The binding site on this nuclear transport factor 2 family protein from Sphingomonadales poses a mixed chemical problem. Leucines and phenylalanines lie among acidic side chains and polar backbone groups, so a binder must cover greasy surface without leaving polar atoms stripped of water and unpaired.

Target sequence: MGRQETALMVLGEIKTGAIDPARFEPDGIWWSNAGFSLSIAEFNGLLGLLHEQTEAGIAVTPGRVLEVDDTVVIEATSHAMLRNGTRYDNRYAFLFRFEDEVLSEVREYSDTAHVFQTFDLQT

Starting 76-residue minibinder: SAFDDLIERLEEAEAELEKRDSPKAEKQLHAVRALLKFARGFEREFAGLPGDDPEIRAEEARKVLQLQRALDRVMR

Predicted starting complex, target first:
Amino acid sequence: MGRQETALMVLGEIKTGAIDPARFEPDGIWWSNAGFSLSIAEFNGLLGLLHEQTEAGIAVTPGRVLEVDDTVVIEATSHAMLRNGTRYDNRYAFLFRFEDEVLSEVREYSDTAHVFQTFDLQT
Amino acid sequence: SAFDDLIERLEEAEAELEKRDSPKAEKQLHAVRALLKFARGFEREFAGLPGDDPEIRAEEARKVLQLQRALDRVMR
């Protein structure tokens, strides 16, 4: 499976509530521009927490896909309907870094304020 | 810090979940570890900001509350 196809598969798995850790190096990480780096197991824990708040998962729609050297860049949007009736829509740039054909890092640039405002934001 | 009680609760939850041997506890454990990283990261961030600014303290309190609610949800 090519690098771009692997990256697209990872984004598609977000809707299911967990991404496949086997696609990553054992010490692979998911970094967010909120300033946090998570192991893939920790990311799946967080993703599961978000997923359970949704009616049908977070659907990620990829847009432009670029590949330079060991990195695939994917611009994307996402959409979810939360069980509390709220809509969640976000915009992203994802940088997928590979060691050979295995992911070593994903860097997620998104509207991090929107996540905190939408998920579990009862005051 | 305003995060002390939250971090203690998260550490206690982590320790308790590490003793269990079930798929549910494993998922909960990973979520708790992610929340610990958020709590410690926010604690460092707010420690670097003016301590007597009421808007900053209010934002700090909101983050603590949000993470407390997230932990409650994880442990259900």
């Amino acid at each position: 499976m090519g690098r771009q196809e692997t990256a697209l598969m990872v984004l598609g798995e977000i809707k299911t509530g967990a991404i496949d850790p086997a696609r990553f190096e054992p010490d692979g990480i998911w970094w967010s521009n909120a300033g946090f780096s998570l192991s893939i197991a920790e990311f799946n824990g967080l993703l599961g927490l978000l997923h359970e708040q949704t009616e049908a998962g977070i659907a990620v729609t990829p847009g432009r896909v670029l590949e330079v050297d060991d990195t695939v860049v994917i611009e994307a949007t996402s959409h979810a309907m939360l069980r509390n009736g709220t809509r969640y829509d976000n915009r992203y740039a994802f940088l997928f870094r590979f060691e050979d054909e295995v992911l070593s890092e994903v860097r997620e640039y998104s509207d991090t304020a929107h996540v905190f405002q939408t998920f579990d934001l009862q005051t | 810090s305003a995060f002390d009680d939250l971090i203690e609760r998260l550490e206690e939850a982590e320790a308790e979940l590490e003793k269990r041997d079930s798929p549910k506890a494993e998922k909960q454990l990973h979520a708790v570890r992610a929340l610990l990283k958020f709590a410690r990261g926010f604690e460092r961030e707010f420690a670097g900001l003016p301590g007597d600014d009421p808007e900053i303290r209010a934002e700090e309190a909101r983050k603590v509350l949000q993470l407390q609610r997230a932990l409650d949800r994880v442990m259900r």

All structures and binding changes here are computed predictions, not laboratory measurements. Mutations are always in the binder, and each variant is compared with the parent sequence, the best design up to that point.

## Variant 1: position 42

What does Phe42→Tyr, in helix 2, do to binding?

Predicted binding is reduced. Both rings rest against target Phe36 and Phe116, but binder Ala34 loses contact with target Leu38. The added hydroxyl may be costly to bury between nonpolar neighbors. Phe42 stays.

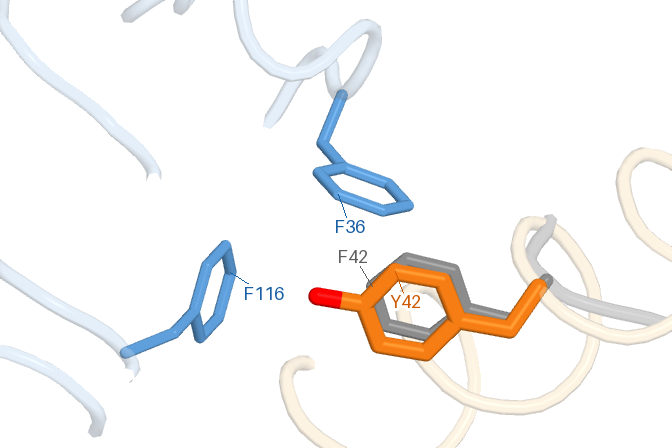
Phe42→Tyr beside target Phe36 and Phe116, with the old side chain gray, the new one orange and target residues blue. Dashes in these pictures mark polar contacts in a single prediction; the text counts only contacts that most of the models share.

## Variant 2: positions 37 and 38

How does helix 2 take Lys37→Val together with Phe38→His?

The variant ranks far worse and is dropped. In the parent sequence, Lys37 forms a salt bridge with target Glu42 and a hydrogen bond to the backbone of target Ser37, while Phe38 covers target Phe36 and Leu46. The variant cannot be placed reliably, so its contacts are unknown. Removing the charge, making the ring polar, or both could be responsible.

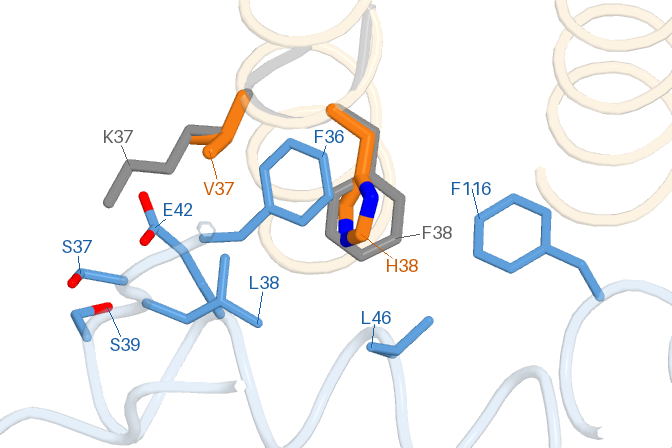
Lys37→Val and Phe38→His laid onto the parent's pose, near target Phe36, Ser37, Glu42 and Leu46.

## Variant 3: position 73

What follows from reversing a charge in helix 3 with Arg73→Glu?

The mutation is expected to reduce affinity sharply. Arginine lies along target Leu49, Glu52 and Gln53, whereas glutamate reaches only Leu49. The shorter side chain covers less surface and is probably repelled by target Glu52. Arg73 is retained.

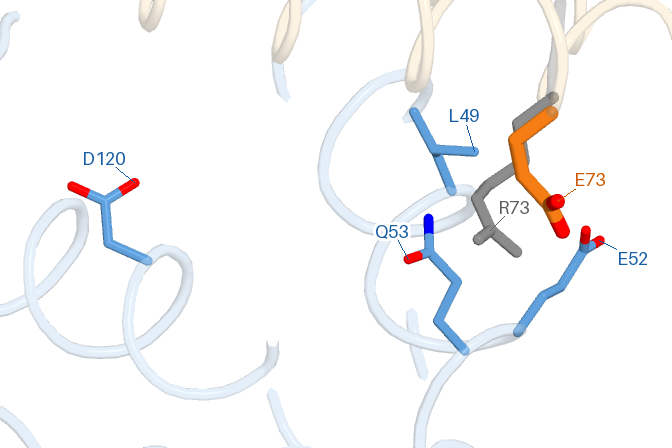
Arg73→Glu with target Leu49, Glu52, Gln53 and Asp120.

## Variant 4: position 38

How does Phe38→Met, exchanging a ring for a flexible chain, fare?

It is predicted to improve binding. Methionine keeps the contacts with target Phe36 and Leu46 and adds target Phe116, although binder Phe42 parts from target Phe36. A pliable nonpolar chain may fit this cluster more comfortably. Met38 enters the parent sequence.

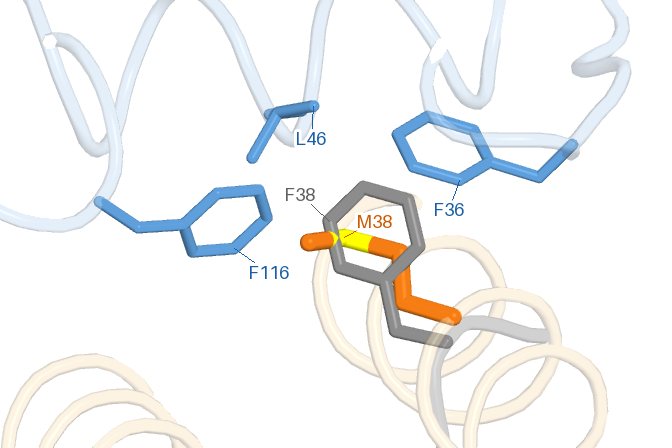
Phe38→Met among target Phe36, Leu46 and Phe116.

## Variant 5: position 70

What is the effect of Ala70→Tyr in helix 3?

Predicted binding is essentially unchanged. Alanine only grazes target Leu49 and Asp120. Tyrosine presses against both and against target Phe119, whose backbone it also hydrogen-bonds. The cost of accommodating the ring may offset these gains, and it is not kept.

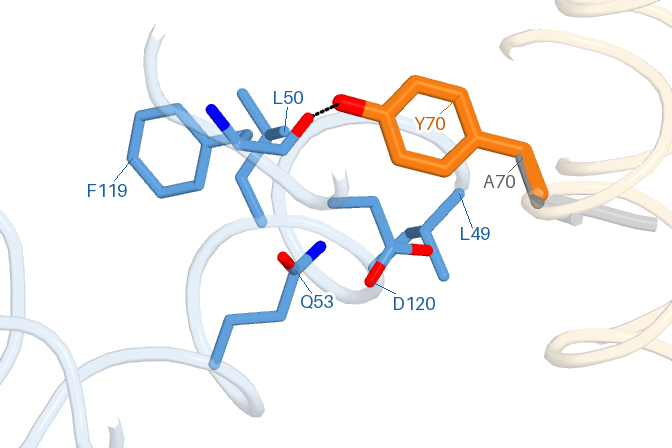
Ala70→Tyr with target Leu49, Phe119 and Asp120.

## Variant 6: position 70 again

And what about Ala70→Asn?

This mutation is expected to enhance affinity. Asparagine makes fuller contact with target Leu49 and hydrogen-bonds to target Gln53. Elsewhere, binder Leu35 gains target Leu49, while binder Gln66 loses target Leu121. A compact amide seems to suit this border between nonpolar and polar surface. Asn70 is carried forward.

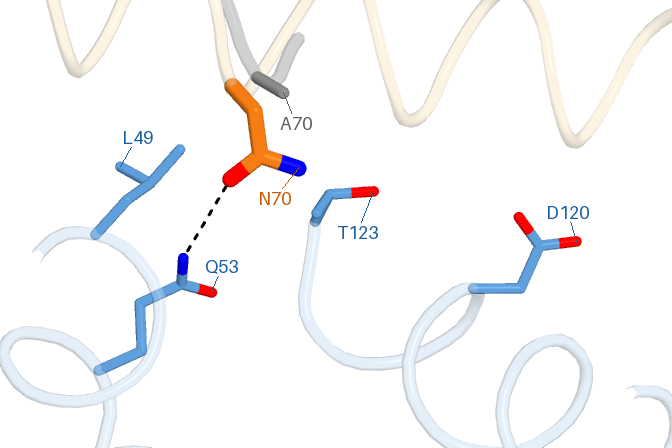
Ala70→Asn near target Leu49 and Gln53.

## Variant 7: positions 30 and 69

What happens when His30→Tyr in helix 2 accompanies Arg69→Ser in helix 3?

The variant ranks about level with the parent sequence. Tyr30 keeps histidine's contact with target Ala41 and adds target Glu42. Arg69 has no consistent partner, whereas Ser69 touches target Leu121 and bonds to the backbone of target Gln122. Binder Lys37, however, loses its hydrogen bond to target Ser37. Gains and losses may cancel, and neither mutation is kept.

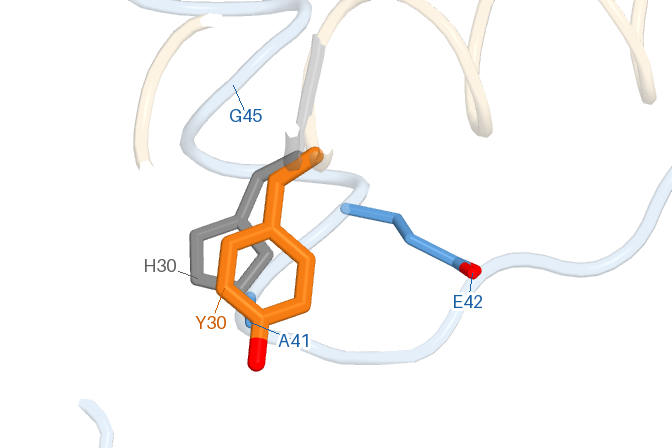
His30→Tyr beside target Ala41, Glu42 and Gly45.

## Variant 8: positions 38 and 74

How does shrinking two side chains, with Met38→Val and Val74→Ala, play out?

Predicted binding is improved, and both mutations join the parent sequence. Val38 keeps target Phe36 but gives up target Leu46, while Ala74 in helix 3 still meets target Leu49. That leucine gains binder Ala31 and loses binder Asn70, and the bond from binder Lys37 to target Ser37 disappears. Smaller residues may let the helices settle differently, but the contacts do not clearly explain the gain, and neither mutation can be credited alone.

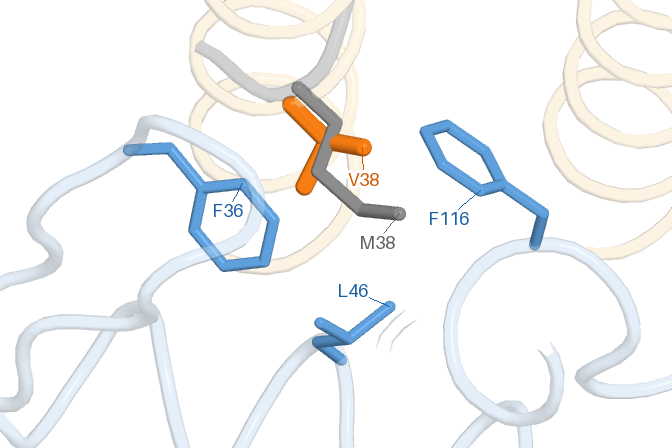
Met38→Val with target Phe36, Leu46 and Phe116.

## Variant 9: position 37

What does Lys37→Ile do?

It is predicted to impair binding severely. Isoleucine still touches target Leu38 but loses both the packing and the salt bridge with target Glu42. Binder Arg44 also loses its hydrogen bond to the backbone of target Gly35. This single mutation suggests that the charge pair matters, consistent with variant 2. Lys37 stays.

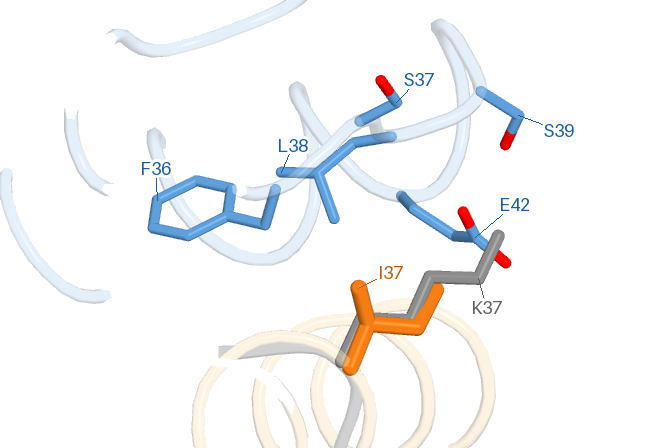
Lys37→Ile near target Ser37, Leu38 and Glu42.

## Variant 10: position 30

Does introducing an acid with His30→Asp make a difference?

Expected affinity hardly moves. Aspartate rests on target Ala41 just as histidine does, suggesting that this contact needs no ring. The parent sequence keeps His30.

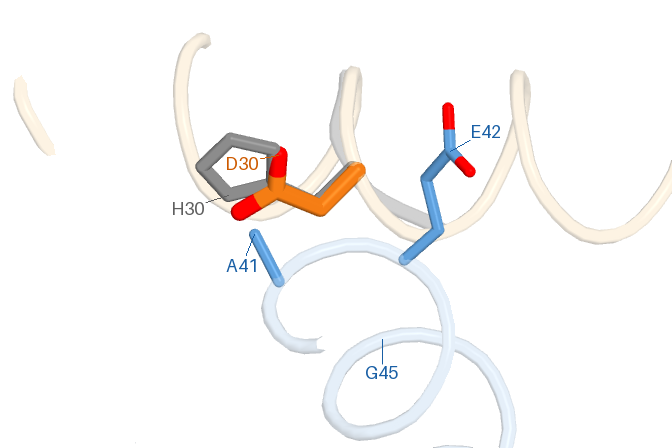
His30→Asp beside target Ala41, Glu42 and Gly45.

## Variant 11: position 66

How does helix 3 respond to Gln66→Trp?

The variant ranks better. Glutamine merely brushes target Thr118, Phe119 and Asp120. Tryptophan lies against target Phe116, with modelled hydrogen bonds to the backbone of target Val115, Thr118 and Phe119, probably alternatives for its ring NH. Binder Arg69 and Asn70 also gain bonds to the backbone of target Asp120 and Phe119, respectively. The rigid indole may help seat helix 3 along the target's C-terminal stretch. Trp66 is adopted.

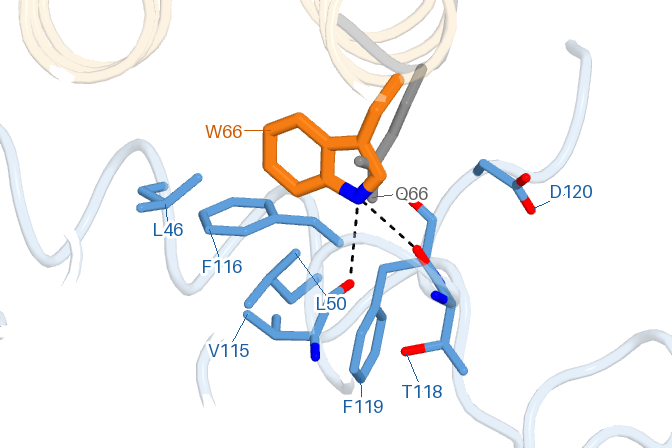
Gln66→Trp with target Val115, Phe116, Thr118 and Phe119.

## Variant 12: position 74

What comes of Ala74→Tyr, near the end of helix 3?

Predicted binding is reduced. Tyrosine still contacts target Leu49, but binder Ala31 and Arg73 lose that leucine, and binder Arg69 loses its bond to target Asp120. New contacts from binder Ala34, Trp66 and Asn70 do not compensate. The ring probably crowds its neighbors, and Ala74 remains.

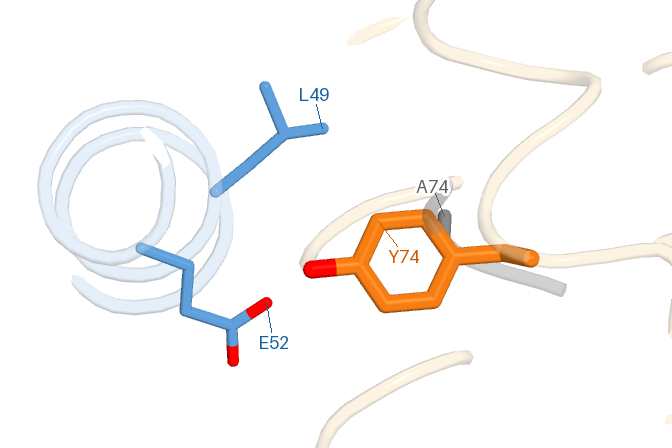
Ala74→Tyr beside target Leu49 and Glu52.

## Variant 13: position 33

What is the result of Arg33→Phe in helix 2?

Predicted binding is about the same, and the mutation is left behind. Either side chain leans on target Glu42. Unlike binder Lys37, Arg33 forms no salt bridge with it, which may be why this charge is dispensable.

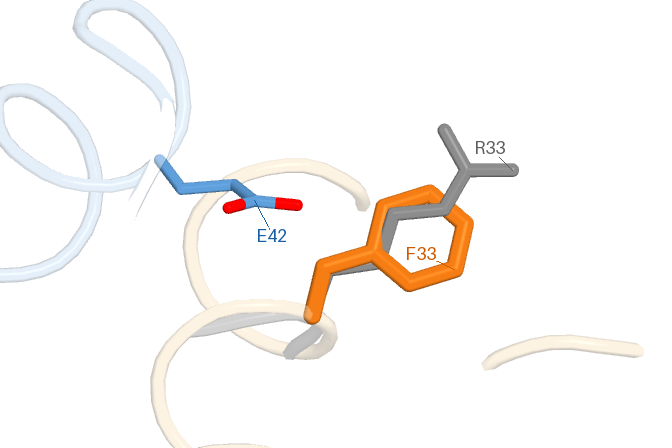
Arg33→Phe next to target Glu42.

## Variant 14: positions 30 and 38

How do His30→Asp and Val38→Met behave together?

They leave expected affinity roughly unchanged, and neither is kept. Asp30 retains target Ala41, and Met38 adds target Leu46 to valine's present partners, target Phe36 and Phe116. Binder Phe42 and Trp66 gain packing, but binder Arg44 and Arg69 lose hydrogen bonds to the target backbone. Since His30→Asp is neutral in variant 10, methionine and valine appear similarly suitable here.

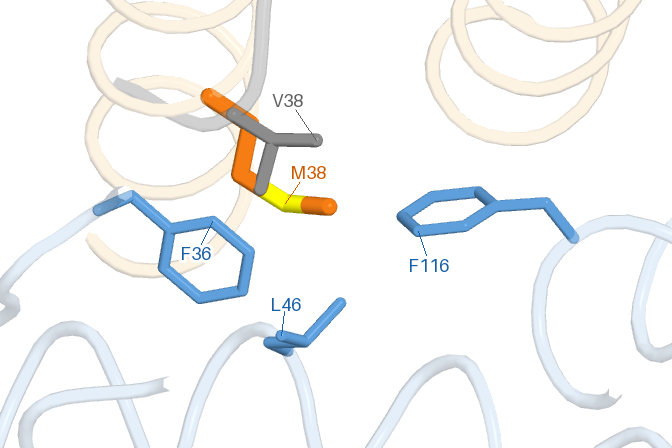
Val38→Met among target Phe36, Leu46 and Phe116.

## Variant 15: position 72

Does neutralizing an acid in helix 3 with Asp72→Asn matter?

The variant ranks alongside the parent sequence. Both side chains only skim target Thr123, so the charge probably contributes little to the interface. Asp72 stays.

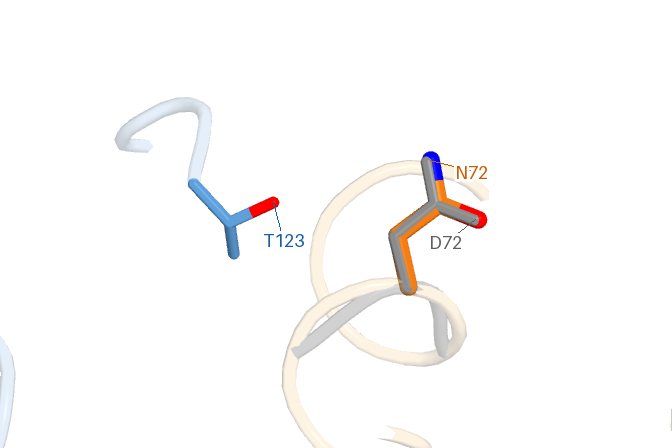
Asp72→Asn near target Thr123.

## Variant 16: positions 30 and 72

What about pairing His30→Ile with Asp72→His?

The pair is expected to reduce affinity and is discarded. Ile30 still meets target Ala41, while His72 lacks even aspartate's faint contact. Binder Ala31, Arg33 and Ala34 lose target Gly45, Glu42 and Leu38, respectively. These losses suggest a shift in helix 2, though the two mutations' effects cannot be separated.

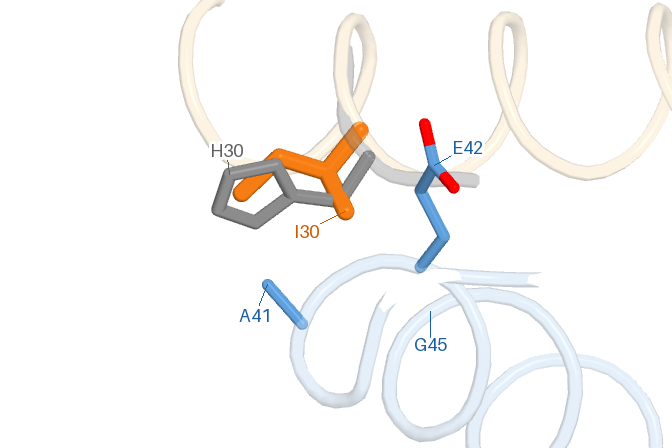
His30→Ile beside target Ala41, Glu42 and Gly45.

## Variant 17: positions 38 and 70

How do Val38→Leu and Asn70→Thr fare in combination?

They are predicted to impair binding, and neither is retained. The new leucine keeps target Phe36 but loses target Phe116. Threonine scarcely reaches target Leu49 and lacks asparagine's hydrogen bonds to target Gln53 and Phe119. Binder Leu35, Arg44 and Trp66 also lose interactions, although Trp66 gains target Asp120. The missing hydrogen bonds are a plausible cause, but leucine's shape may contribute.

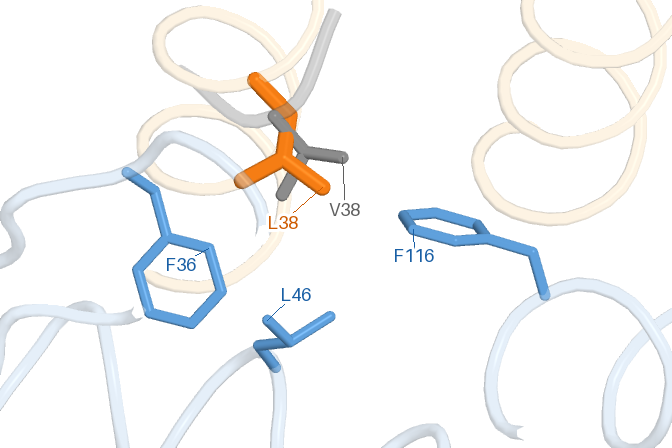
Val38→Leu with target Phe36, Leu46 and Phe116.

## What the predictions favor

The best design is variant 11, which ranks far better than the start and has a confidently predicted interface. Its net mutations are Phe38→Val, Gln66→Trp, Ala70→Asn and Val74→Ala.

Final sequence: SAFDDLIERLEEAEAELEKRDSPKAEKQLHAVRALLKVARGFEREFAGLPGDDPEIRAEEARKVLWLQRNLDRAMR

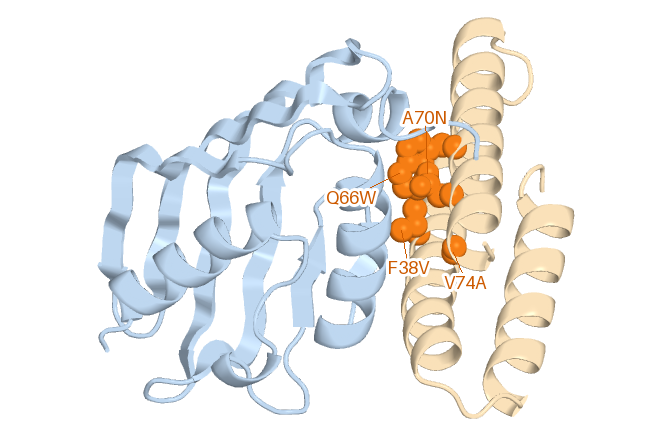
The final complex, with the target pale blue, the binder pale orange and side chains that differ from the start as orange spheres.

On binder helix 2, the predictions favor a long, positive Lys37 paired with target Glu42, then valine or methionine at position 38 against target Phe36 and Phe116. Phenylalanine is preferred to tyrosine at position 42.

On helix 3, they favor Trp66 for combining aromatic packing with hydrogen bonding to the target backbone, Asn70 for linking target Gln53 and Phe119, and Arg73, which in the final model forms a salt bridge with target Glu52. A small residue at position 74 appears to leave room for binder Ala31, Leu35 and Arg73 around target Leu49.

Binder positions 30, 33 and 72 tolerate the single mutations tried, although Ile30 with His72 is disfavored, as is the combination of leucine at 38 and threonine at 70. Extra contacts alone do not guarantee better predicted binding. The predictions argue against a bulky ring at position 74 and, most strongly, against replacing Lys37 with a nonpolar residue or reversing the charge of Arg73.